Reading an antibody interface on KhpA, side chain by side chain

The surface this antibody covers on the RNA-binding protein KhpA has several distinct neighborhoods. A helical stretch exposes a leucine and an isoleucine, with a glycine-rich, positively charged loop beside it. Next door, a strand leads into a tail rich in aspartates.

The target sequence is: MSAVVVDAVEHLVRGIVDNPDDVRVDLITSRRGRTVEVHVHPDDLGKVIGRGGRTATALRTLVAGIGGRGIRVDVVDTDQ

The binder is an antibody Fv, whose heavy and light chains start as: VH: QVQLQESGPGLVKPSQTLSLTCSFSGFSLNTGVYGVGWIRQPSGKGLEWLAYISYNDRIRYNPSLKSRLTISKDTSKNQVSLKITSVTAADTAVYFCARVELRVLDYWGQGTLVTVSS VL: DIQMTQSTSSLSASVGDRVTITCRASQRVGMMVAWYQQKPGKAVKLLIYYADNLQSGVPSRFSGSGSGTDYTLTISSLQQEDFATYFCQQGNRIPWTFGQGTKLEIK

Predicted structure:
């Protein structure tokens, strides 16, 4: 289940960014819940967030549909 | 409701370390993908982003100040701290903390003035 | 560092006016632009995020637009309480940077 969520999000994000080799998707599990972290090149943050946040919202909906409710989605850059 | 409040020393002598604390309520670093960032504003000047720390311990510093900055958190106390070493008059400013969500500073404290003077 | 430039440092307008404040980035920032309102003695308030999203609790007379390097904040009908300084900010690349501010004064 967790590998399916990560693979699905990674596949989708690699298809929409300009720097697919910088994409990493991790599922972080703690006692307070689970978070899908989407790591992208800084130039691609706007693509993954989308106009008005619509792409990030779609990612959250996808994750909820595959992995169930309560999984947070965070978009982070690979910048230092 | 989300609230943040800065506390600091008011006055710091040159070459000393400036320590600031952000205390917040209405959210926890455990309950979302939130972080806390620090921004400063010298008198009559613009805003300068300094640093943030996120729920998952990710830290980012303004590169121009990175060697002098240390940010840390105490999640159980809902506090984030910032230290700035080797201060000069150029560090005199109002210091703000703010909540970060997906690179947006959505709630800010009212700020605390720090003056660096002999 | 990405420089955010607000070409107008001060702007005078009357209640009821449509006001537009512009912000230009020195390189593309991918819609990662926010707008803030600062009033003396008060916490800074987020108005617009991701270039065109209205923050919860902000009056609908505020709107944002733009793409690439050029972004705008619009107040469709200026109110007395809108007297403040307005900053744009890019969140695309570290360090996050702000415009120098536009002080809006009521004529």
């Amino acid at each position: 289940m967790s590998a399916v969520v990560v693979d699905a999000v990674e596949h989708l994000v690699r298809g929409i960014v300009d720097n697919p080799d910088d994409v990493r998707v991790d599922l972080i599990t703690s006692r307070r819940g689970r978070t899908v972290e989407v790591h992208v090149h800084p130039d691609d943050l706007g693509k993954v967030i989308g106009r008005g946040g619509r792409t990030a919202t779609a990612l959250r909906t996808l994750v909820a549909g595959i992995g169930g409710r309560g999984i947070r989605v965070d978009v982070v850059d690979t910048d230092q | 409701q989300v609230q943040l409040q800065e506390s600091g020393p008011g006055l710091v002598k040159p070459s000393q370390t400036l320590s600031l604390t952000c205390s917040f309520s209405g959210f926890s670093l455990n309950t979302g993908v939130y972080g806390v960032g620090w921004i400063r504003q010298p008198s009559g000047k613009g805003l300068e982003w300094l640093a943030y720390i996120s729920y998952n311990d990710r830290i980012r510093y303004n590169p121009s100040l990175k060697s002098r900055l240390t940010i840390s958190k105490d999640t159980s106390k809902n506090q984030v701290s910032l230290k700035i070493t080797s201060v000069t008059a150029a560090d005199t400013a109002v210091y703000f903390c703010a909540r970060v969500e997906l690179r947006v500073l959505d709630y800010w404290g009212q700020g605390t003035l720090v003056t660096v003077s002999s | 560092d990405i420089q955010m430039t607000q070409s107008t440092s001060s702007l005078s307008a009357s209640v009821g006016d449509r006001v537009t404040i512009t912000c230009r980035a020195s390189q593309r920032v991918g819609m990662m632009v926010a707008w803030y309102q600062q009033k003396p003695g008060k916490a800074v308030k987020l108005l617009i995020y991701y270039a065109d999203n209205l923050q919860s609790g902000v009056p609908s007379r505020f709107s944002g637009s733009g793409s690439g390097t050029d972004y705008t904040l619009t107040i469709s009908s200026l109110q007395q309480e809108d007297f403040a300084t307005y900053f744009c900010q890019q969140g695309n690349r570290i360090p996050w940077t702000f415009g120098q501010g536009t002080k809006l004064e009521i004529k």

Every structure and binding outcome here is a prediction from modeled complexes, with nothing measured. Numbering runs sequentially along each chain, and residues not labeled heavy or light belong to the target. Each mutant is built on and compared with the template, the best design so far.

Light M32L replaces a methionine that rests against the target's Leu45 and Ile49. Per the model, it probably leaves affinity about the same, so the template stays. The leucine keeps Leu45 but loses Ile49, and one medium-sized hydrophobic side chain seems to serve about as well as the other.

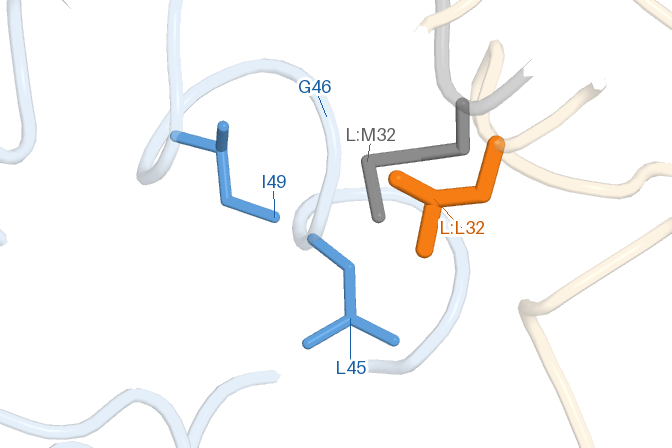
Light M32L, with the old side chain in gray, the new one in orange, and target Leu45, Gly46 and Ile49 in blue. In every panel, a dashed line is a polar contact in that particular model; only those that persist from model to model count as bonds in the text.

Heavy G32S adds a side chain to a glycine whose backbone hydrogen-bonds to Arg72. The mutant's predicted affinity probably sinks below the template's. No reliable pose emerges to explain why, though the loop may need a backbone shape that glycine adopts more easily.

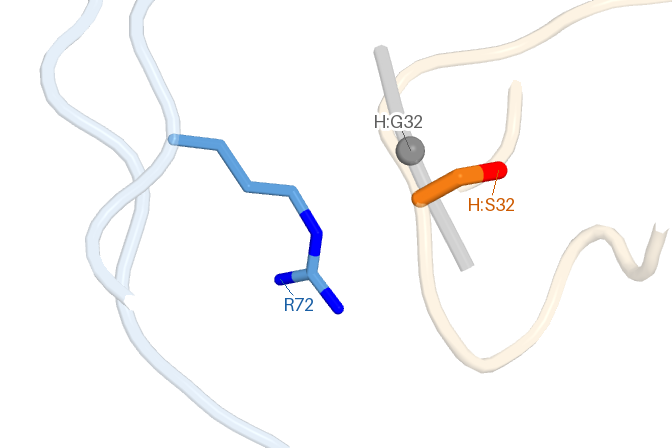
Heavy G32S beside target Arg72.

Heavy R103M removes an arginine that lies against Leu45 and forms a salt bridge with Asp77. Against the target, this form is predicted to perform better, and it becomes the template. Methionine touches Leu45, Val75 and Asp77, while heavy Arg58 gains a salt bridge to Asp74. A flexible, uncharged side chain plausibly suits this partly greasy spot better than a charged one.

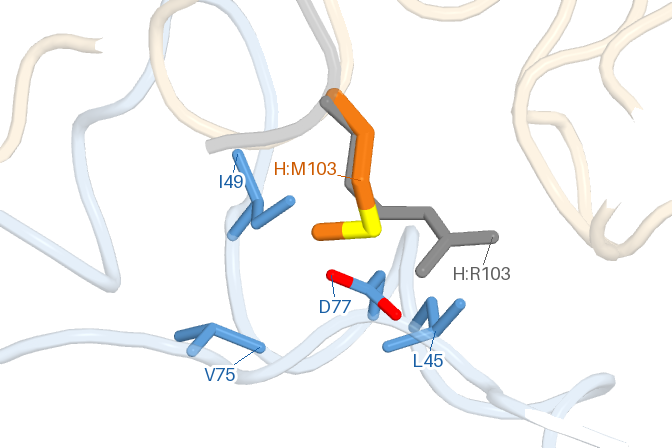
Heavy R103M among target Leu45, Ile49, Val75 and Asp77.

Light M32Y + I94Y changes the methionine now covering Leu45, Gly46 and Ile49, and an isoleucine that grazes Asp77 and Thr78. The model flags a possible large affinity loss and cannot place the antibody with confidence. Tyrosine may be too bulky against the helix, but either replacement could be responsible.

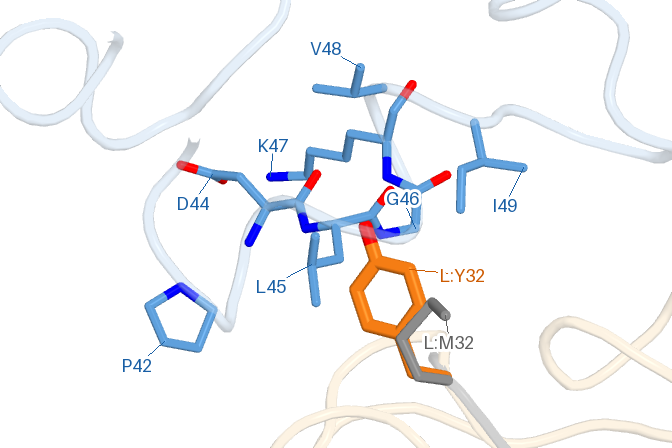
Light M32Y laid onto the earlier design's pose, near target Leu45, Gly46 and Ile49.

Light R28N + N92R replaces an arginine that brushes Asp43 and an asparagine hydrogen-bonded to the backbone of Pro42. According to the model, the pair probably lowers affinity sharply. There is no dependable pose, so crowding by the long arginine at light 92 is only a guess.

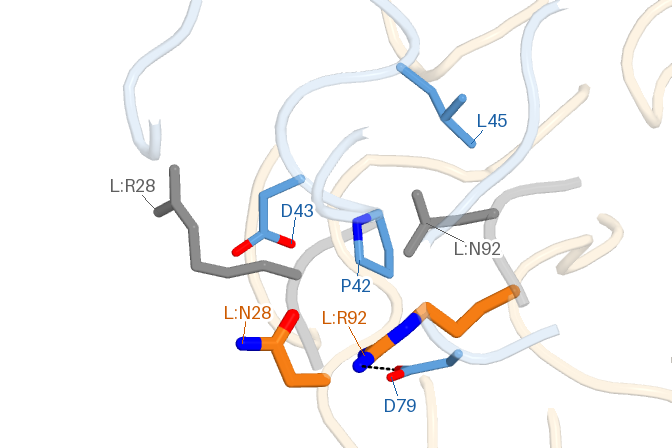
Light R28N + N92R with target Pro42, Asp43, Leu45 and Asp79.

Light M31E + M32L changes two adjacent methionines, the first without a steady target contact and the second on the helix. Predicted affinity probably rises above the template's, and both replacements are kept. Leucine now covers Leu45, Gly46 and Ile49, the glutamate just reaches Arg51, and heavy Glu101 gains a salt bridge to target Arg60. Since M32L alone is neutral on an earlier template, negative charge near the basic loop may be what helps, although M31E is not tested by itself.

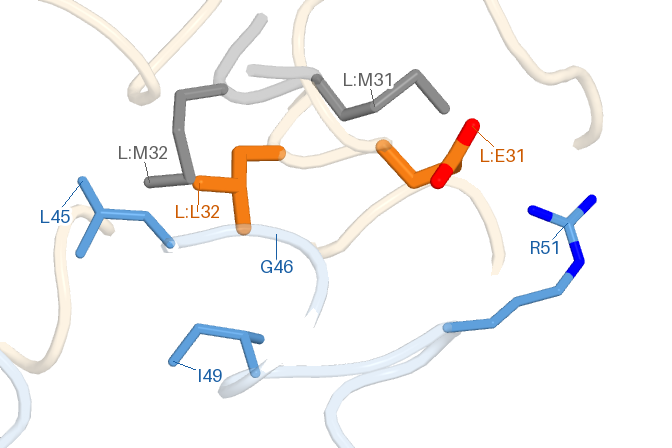
Light M31E + M32L with target Leu45, Gly46, Ile49 and Arg51.

Light N92W enlarges an asparagine that now only skims Pro42, Leu45 and Gly46. This form is expected to bind worse than the template. Tryptophan hydrogen-bonds to the Pro42 backbone and presses against Asp43 and Leu45, so the contacts do not explain the decline.

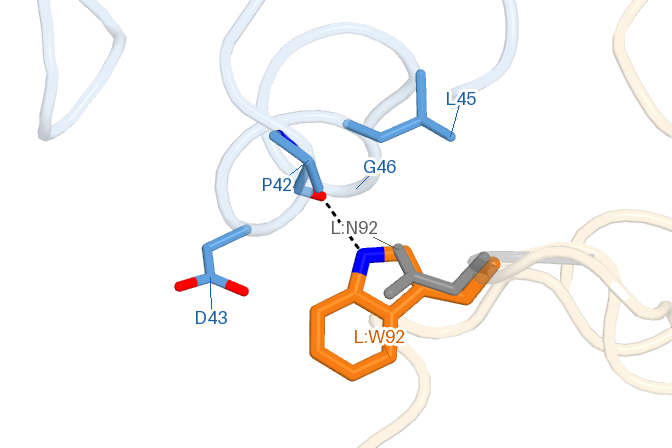
Light N92W beside target Pro42, Asp43, Leu45 and Gly46.

Heavy R60E + light G30A alters an arginine that pairs with Asp77 and leans on Asp79, plus a glycine in faint contact with Gly46. The prediction points to a possible steep drop in affinity, with no trustworthy pose. Repulsion between the new glutamate and the acidic tail is a likely cause, though the alanine may contribute.

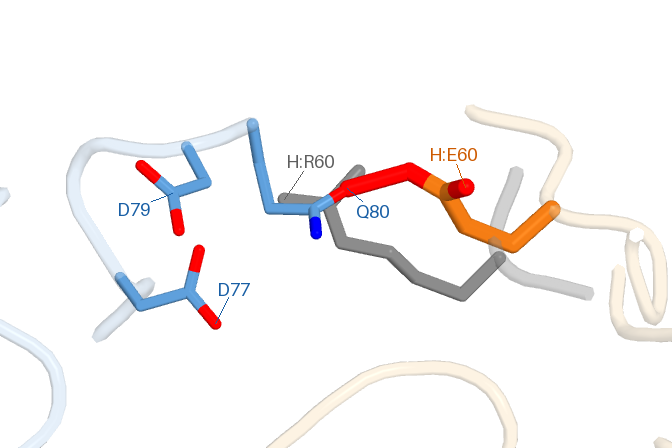
Heavy R60E with target Asp77, Asp79 and Gln80.

Heavy N56Y + M103T replaces an asparagine hydrogen-bonded to Glu37 and the methionine now resting on Leu45 and Ile49. Per the model, affinity probably stays about level, and the template is unchanged. Tyrosine spreads over Ile28 and Thr35 and hydrogen-bonds to Glu37 and Asp74. Threonine hardly reaches Leu45, however, and heavy Val33 and heavy Tyr55 let go of Asp74, so gains and losses may cancel.

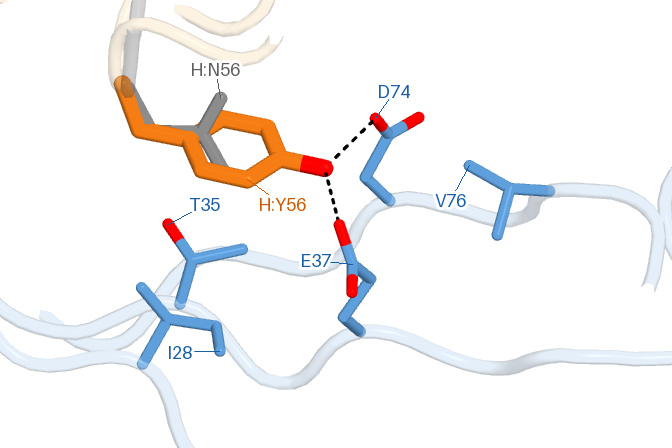
Heavy N56Y, with the old binder laid onto the new pose, near target Ile28, Thr35, Glu37 and Asp74.

Heavy V33D + light N92E puts acids in place of a valine lying on Arg72 and Asp74 and the asparagine at the helix. Modeled affinity probably falls far below the template's. The aspartate forms a salt bridge with target Arg60, but the glutamate sits near Asp43, and heavy Arg58 loses its bridge to Asp74. Repulsion and a looser hold on the strand may outweigh the new pairing.

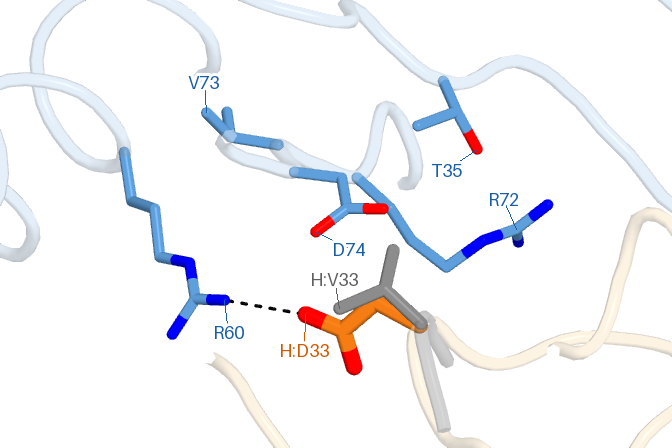
Heavy V33D with target Arg60, Arg72 and Asp74.

Heavy N56D + light Q55K changes the asparagine bonded to Glu37 and a glutamine with no lasting target contact. This form is predicted to outperform the template, and both replacements carry forward. The contacts offer no explanation: the aspartate lies near the like charges of Glu37 and Asp74, and the lysine finds no steady partner. Neither can be credited alone.

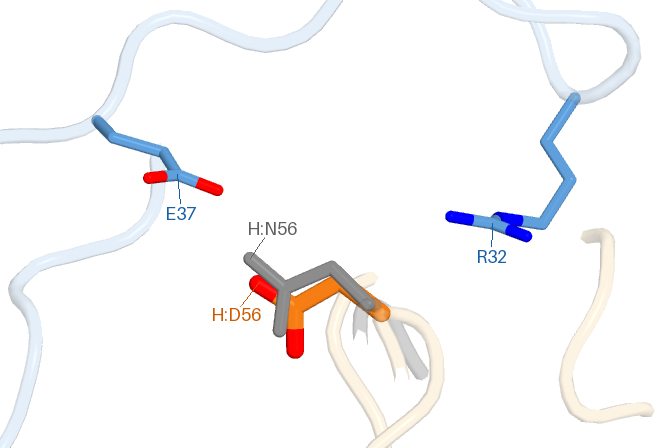
Heavy N56D with target Arg32 and Glu37.

Heavy S54N swaps a serine that makes no consistent contact with the target. The model suggests little or no change in affinity, so the serine stays. Asparagine only grazes Asp74, presumably too lightly to matter.

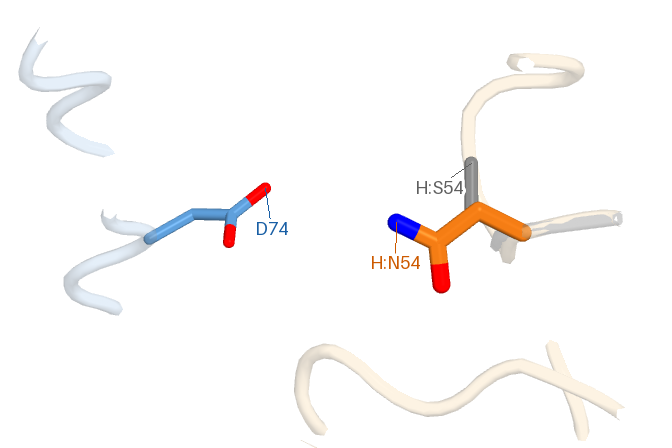
Heavy S54N beside target Asp74.

Light L32V shortens the leucine covering Leu45, Gly46 and Ile49. By the model's estimate, it probably lowers affinity greatly. Valine holds only Leu45, and the bridge from heavy Glu101 to target Arg60 disappears. The position appears to need the longer reach of leucine or methionine.

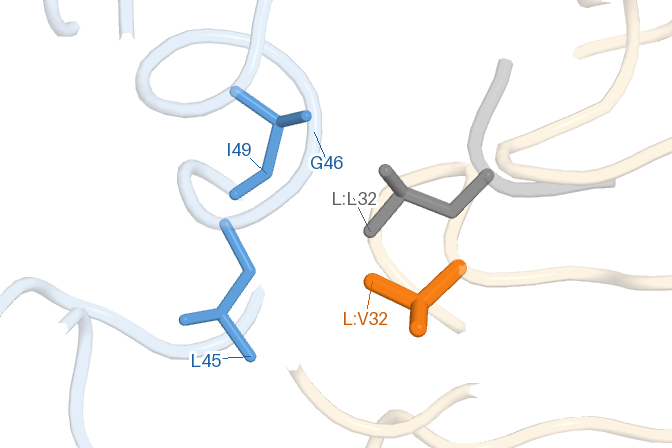
Light L32V with target Leu45, Gly46 and Ile49.

Light A51W puts a large ring where alanine lightly touches Arg51. Computed affinity probably drops far below the template's. Tryptophan lies against Arg51, but heavy Leu102 loses Ile49, heavy Asn30 loses Arg32, and heavy Glu101 loses its salt bridge. The added bulk may shift the whole antibody on the target.

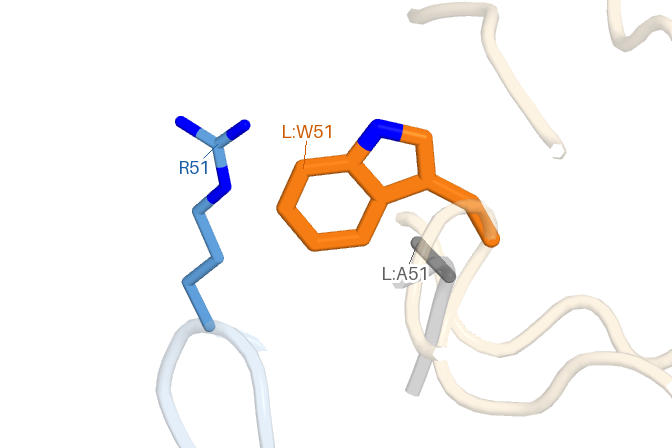
Light A51W beside target Arg51.

Heavy D56W + R58F replaces the aspartate near Glu37 and Asp74, along with an arginine that bridges to Asp74 and Asp77 and rests on Val76. This form is predicted to perform far worse than the template. Tryptophan makes broad contact across the strands and phenylalanine keeps Val76, but the arginine's salt bridges are gone and heavy Val33 leaves Arg72 and Asp74. Extra aromatic contact apparently cannot repay those losses.

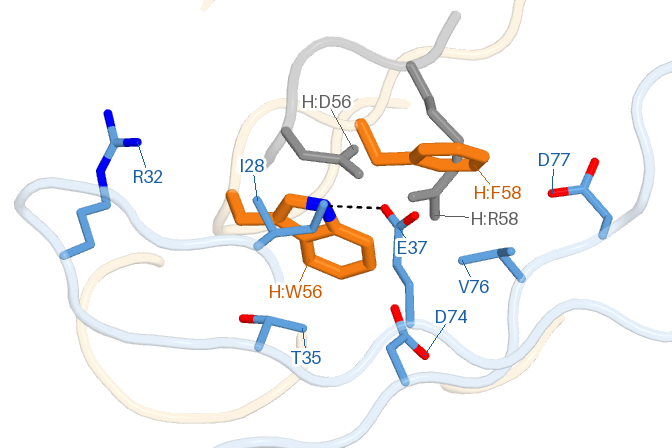
Heavy D56W + R58F with target Glu37, Asp74, Val76 and Asp77.

Heavy R60H exchanges the arginine that holds Asp77 by both side chain and backbone and also touches Asp79. The model flags a possible major affinity loss and settles on no convincing pose. Histidine is shorter and mostly neutral, so this result, like the one involving glutamate, suggests that the tail wants a long, positive side chain here.

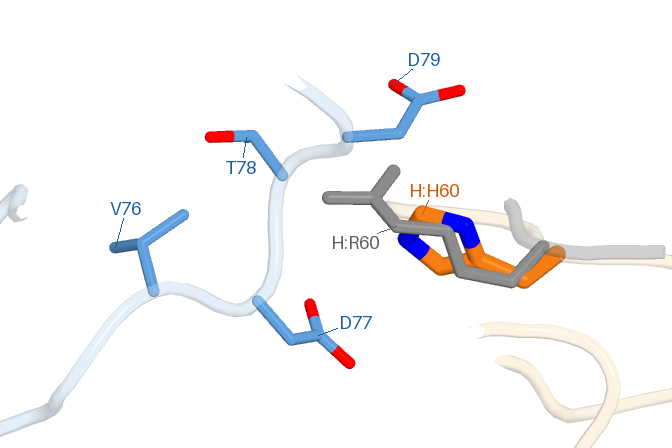
Heavy R60H with target Val76, Asp77, Thr78 and Asp79.

Light N92W returns on the current template, where the asparagine brushes Pro42, Leu45, Gly46 and Thr78. Per the model, it probably weakens binding by a wide margin. The ring contacts Asp43, Leu45 and Gly46, while heavy Asn30 loses Arg32 and Arg72, and heavy Arg60 loses its hydrogen bond to the Asp77 backbone. Bulk here may unsettle the heavy chain's fit.

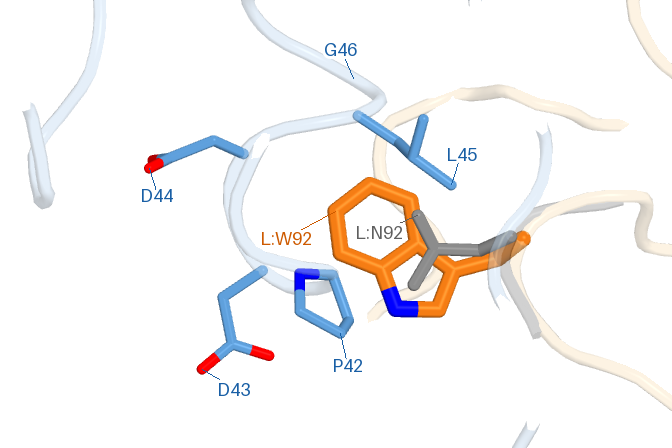
Light N92W with target Pro42, Asp43, Leu45 and Gly46.

The best design overall carries heavy N56D + R103M and light M31E + M32L + Q55K. It is predicted to bind far better than the start, and its interface is modeled with confidence.

Its sequence is: VH: QVQLQESGPGLVKPSQTLSLTCSFSGFSLNTGVYGVGWIRQPSGKGLEWLAYISYDDRIRYNPSLKSRLTISKDTSKNQVSLKITSVTAADTAVYFCARVELMVLDYWGQGTLVTVSS VL: DIQMTQSTSSLSASVGDRVTITCRASQRVGELVAWYQQKPGKAVKLLIYYADNLKSGVPSRFSGSGSGTDYTLTISSLQQEDFATYFCQQGNRIPWTFGQGTKLEIK

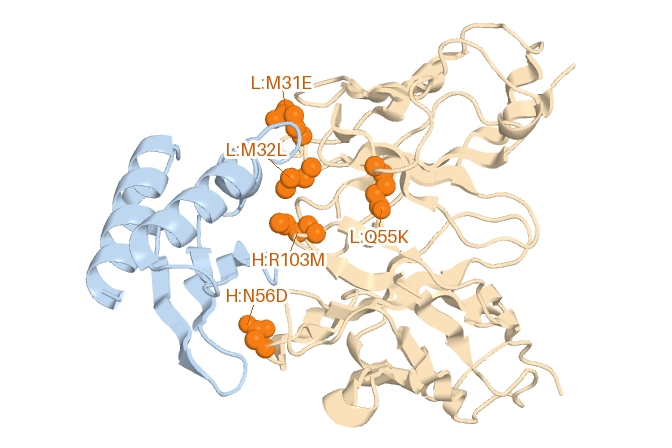
The whole final complex, with the target in pale blue, the binder in pale orange, and side chains that differ from the start as orange spheres.

On KhpA, the predictions favor medium-sized hydrophobic side chains over Leu45, Ile49 and Val75: leucine or methionine at light 32, and methionine in preference to arginine at heavy 103, alongside heavy Leu102. They favor arginines at heavy 58 and heavy 60 for the acidic stretch from Asp74 to Asp79, with the clearest evidence at heavy 60. Binder acids answer the target's positive charges, with light Asp52 meeting Arg51 and Arg54, light Glu31 nearby, and heavy Glu101 meeting target Arg60. Heavy Asp56 and light Lys55 are favored as a pair, for reasons that remain unclear.

The predictions also favor keeping heavy Gly32, light Ala51 and light Asn92 small. They argue against shortening light 32, removing the positive charges that face the tail, and adding large rings merely to gain contact, since a side chain that touches more locally can cost the antibody its hold elsewhere.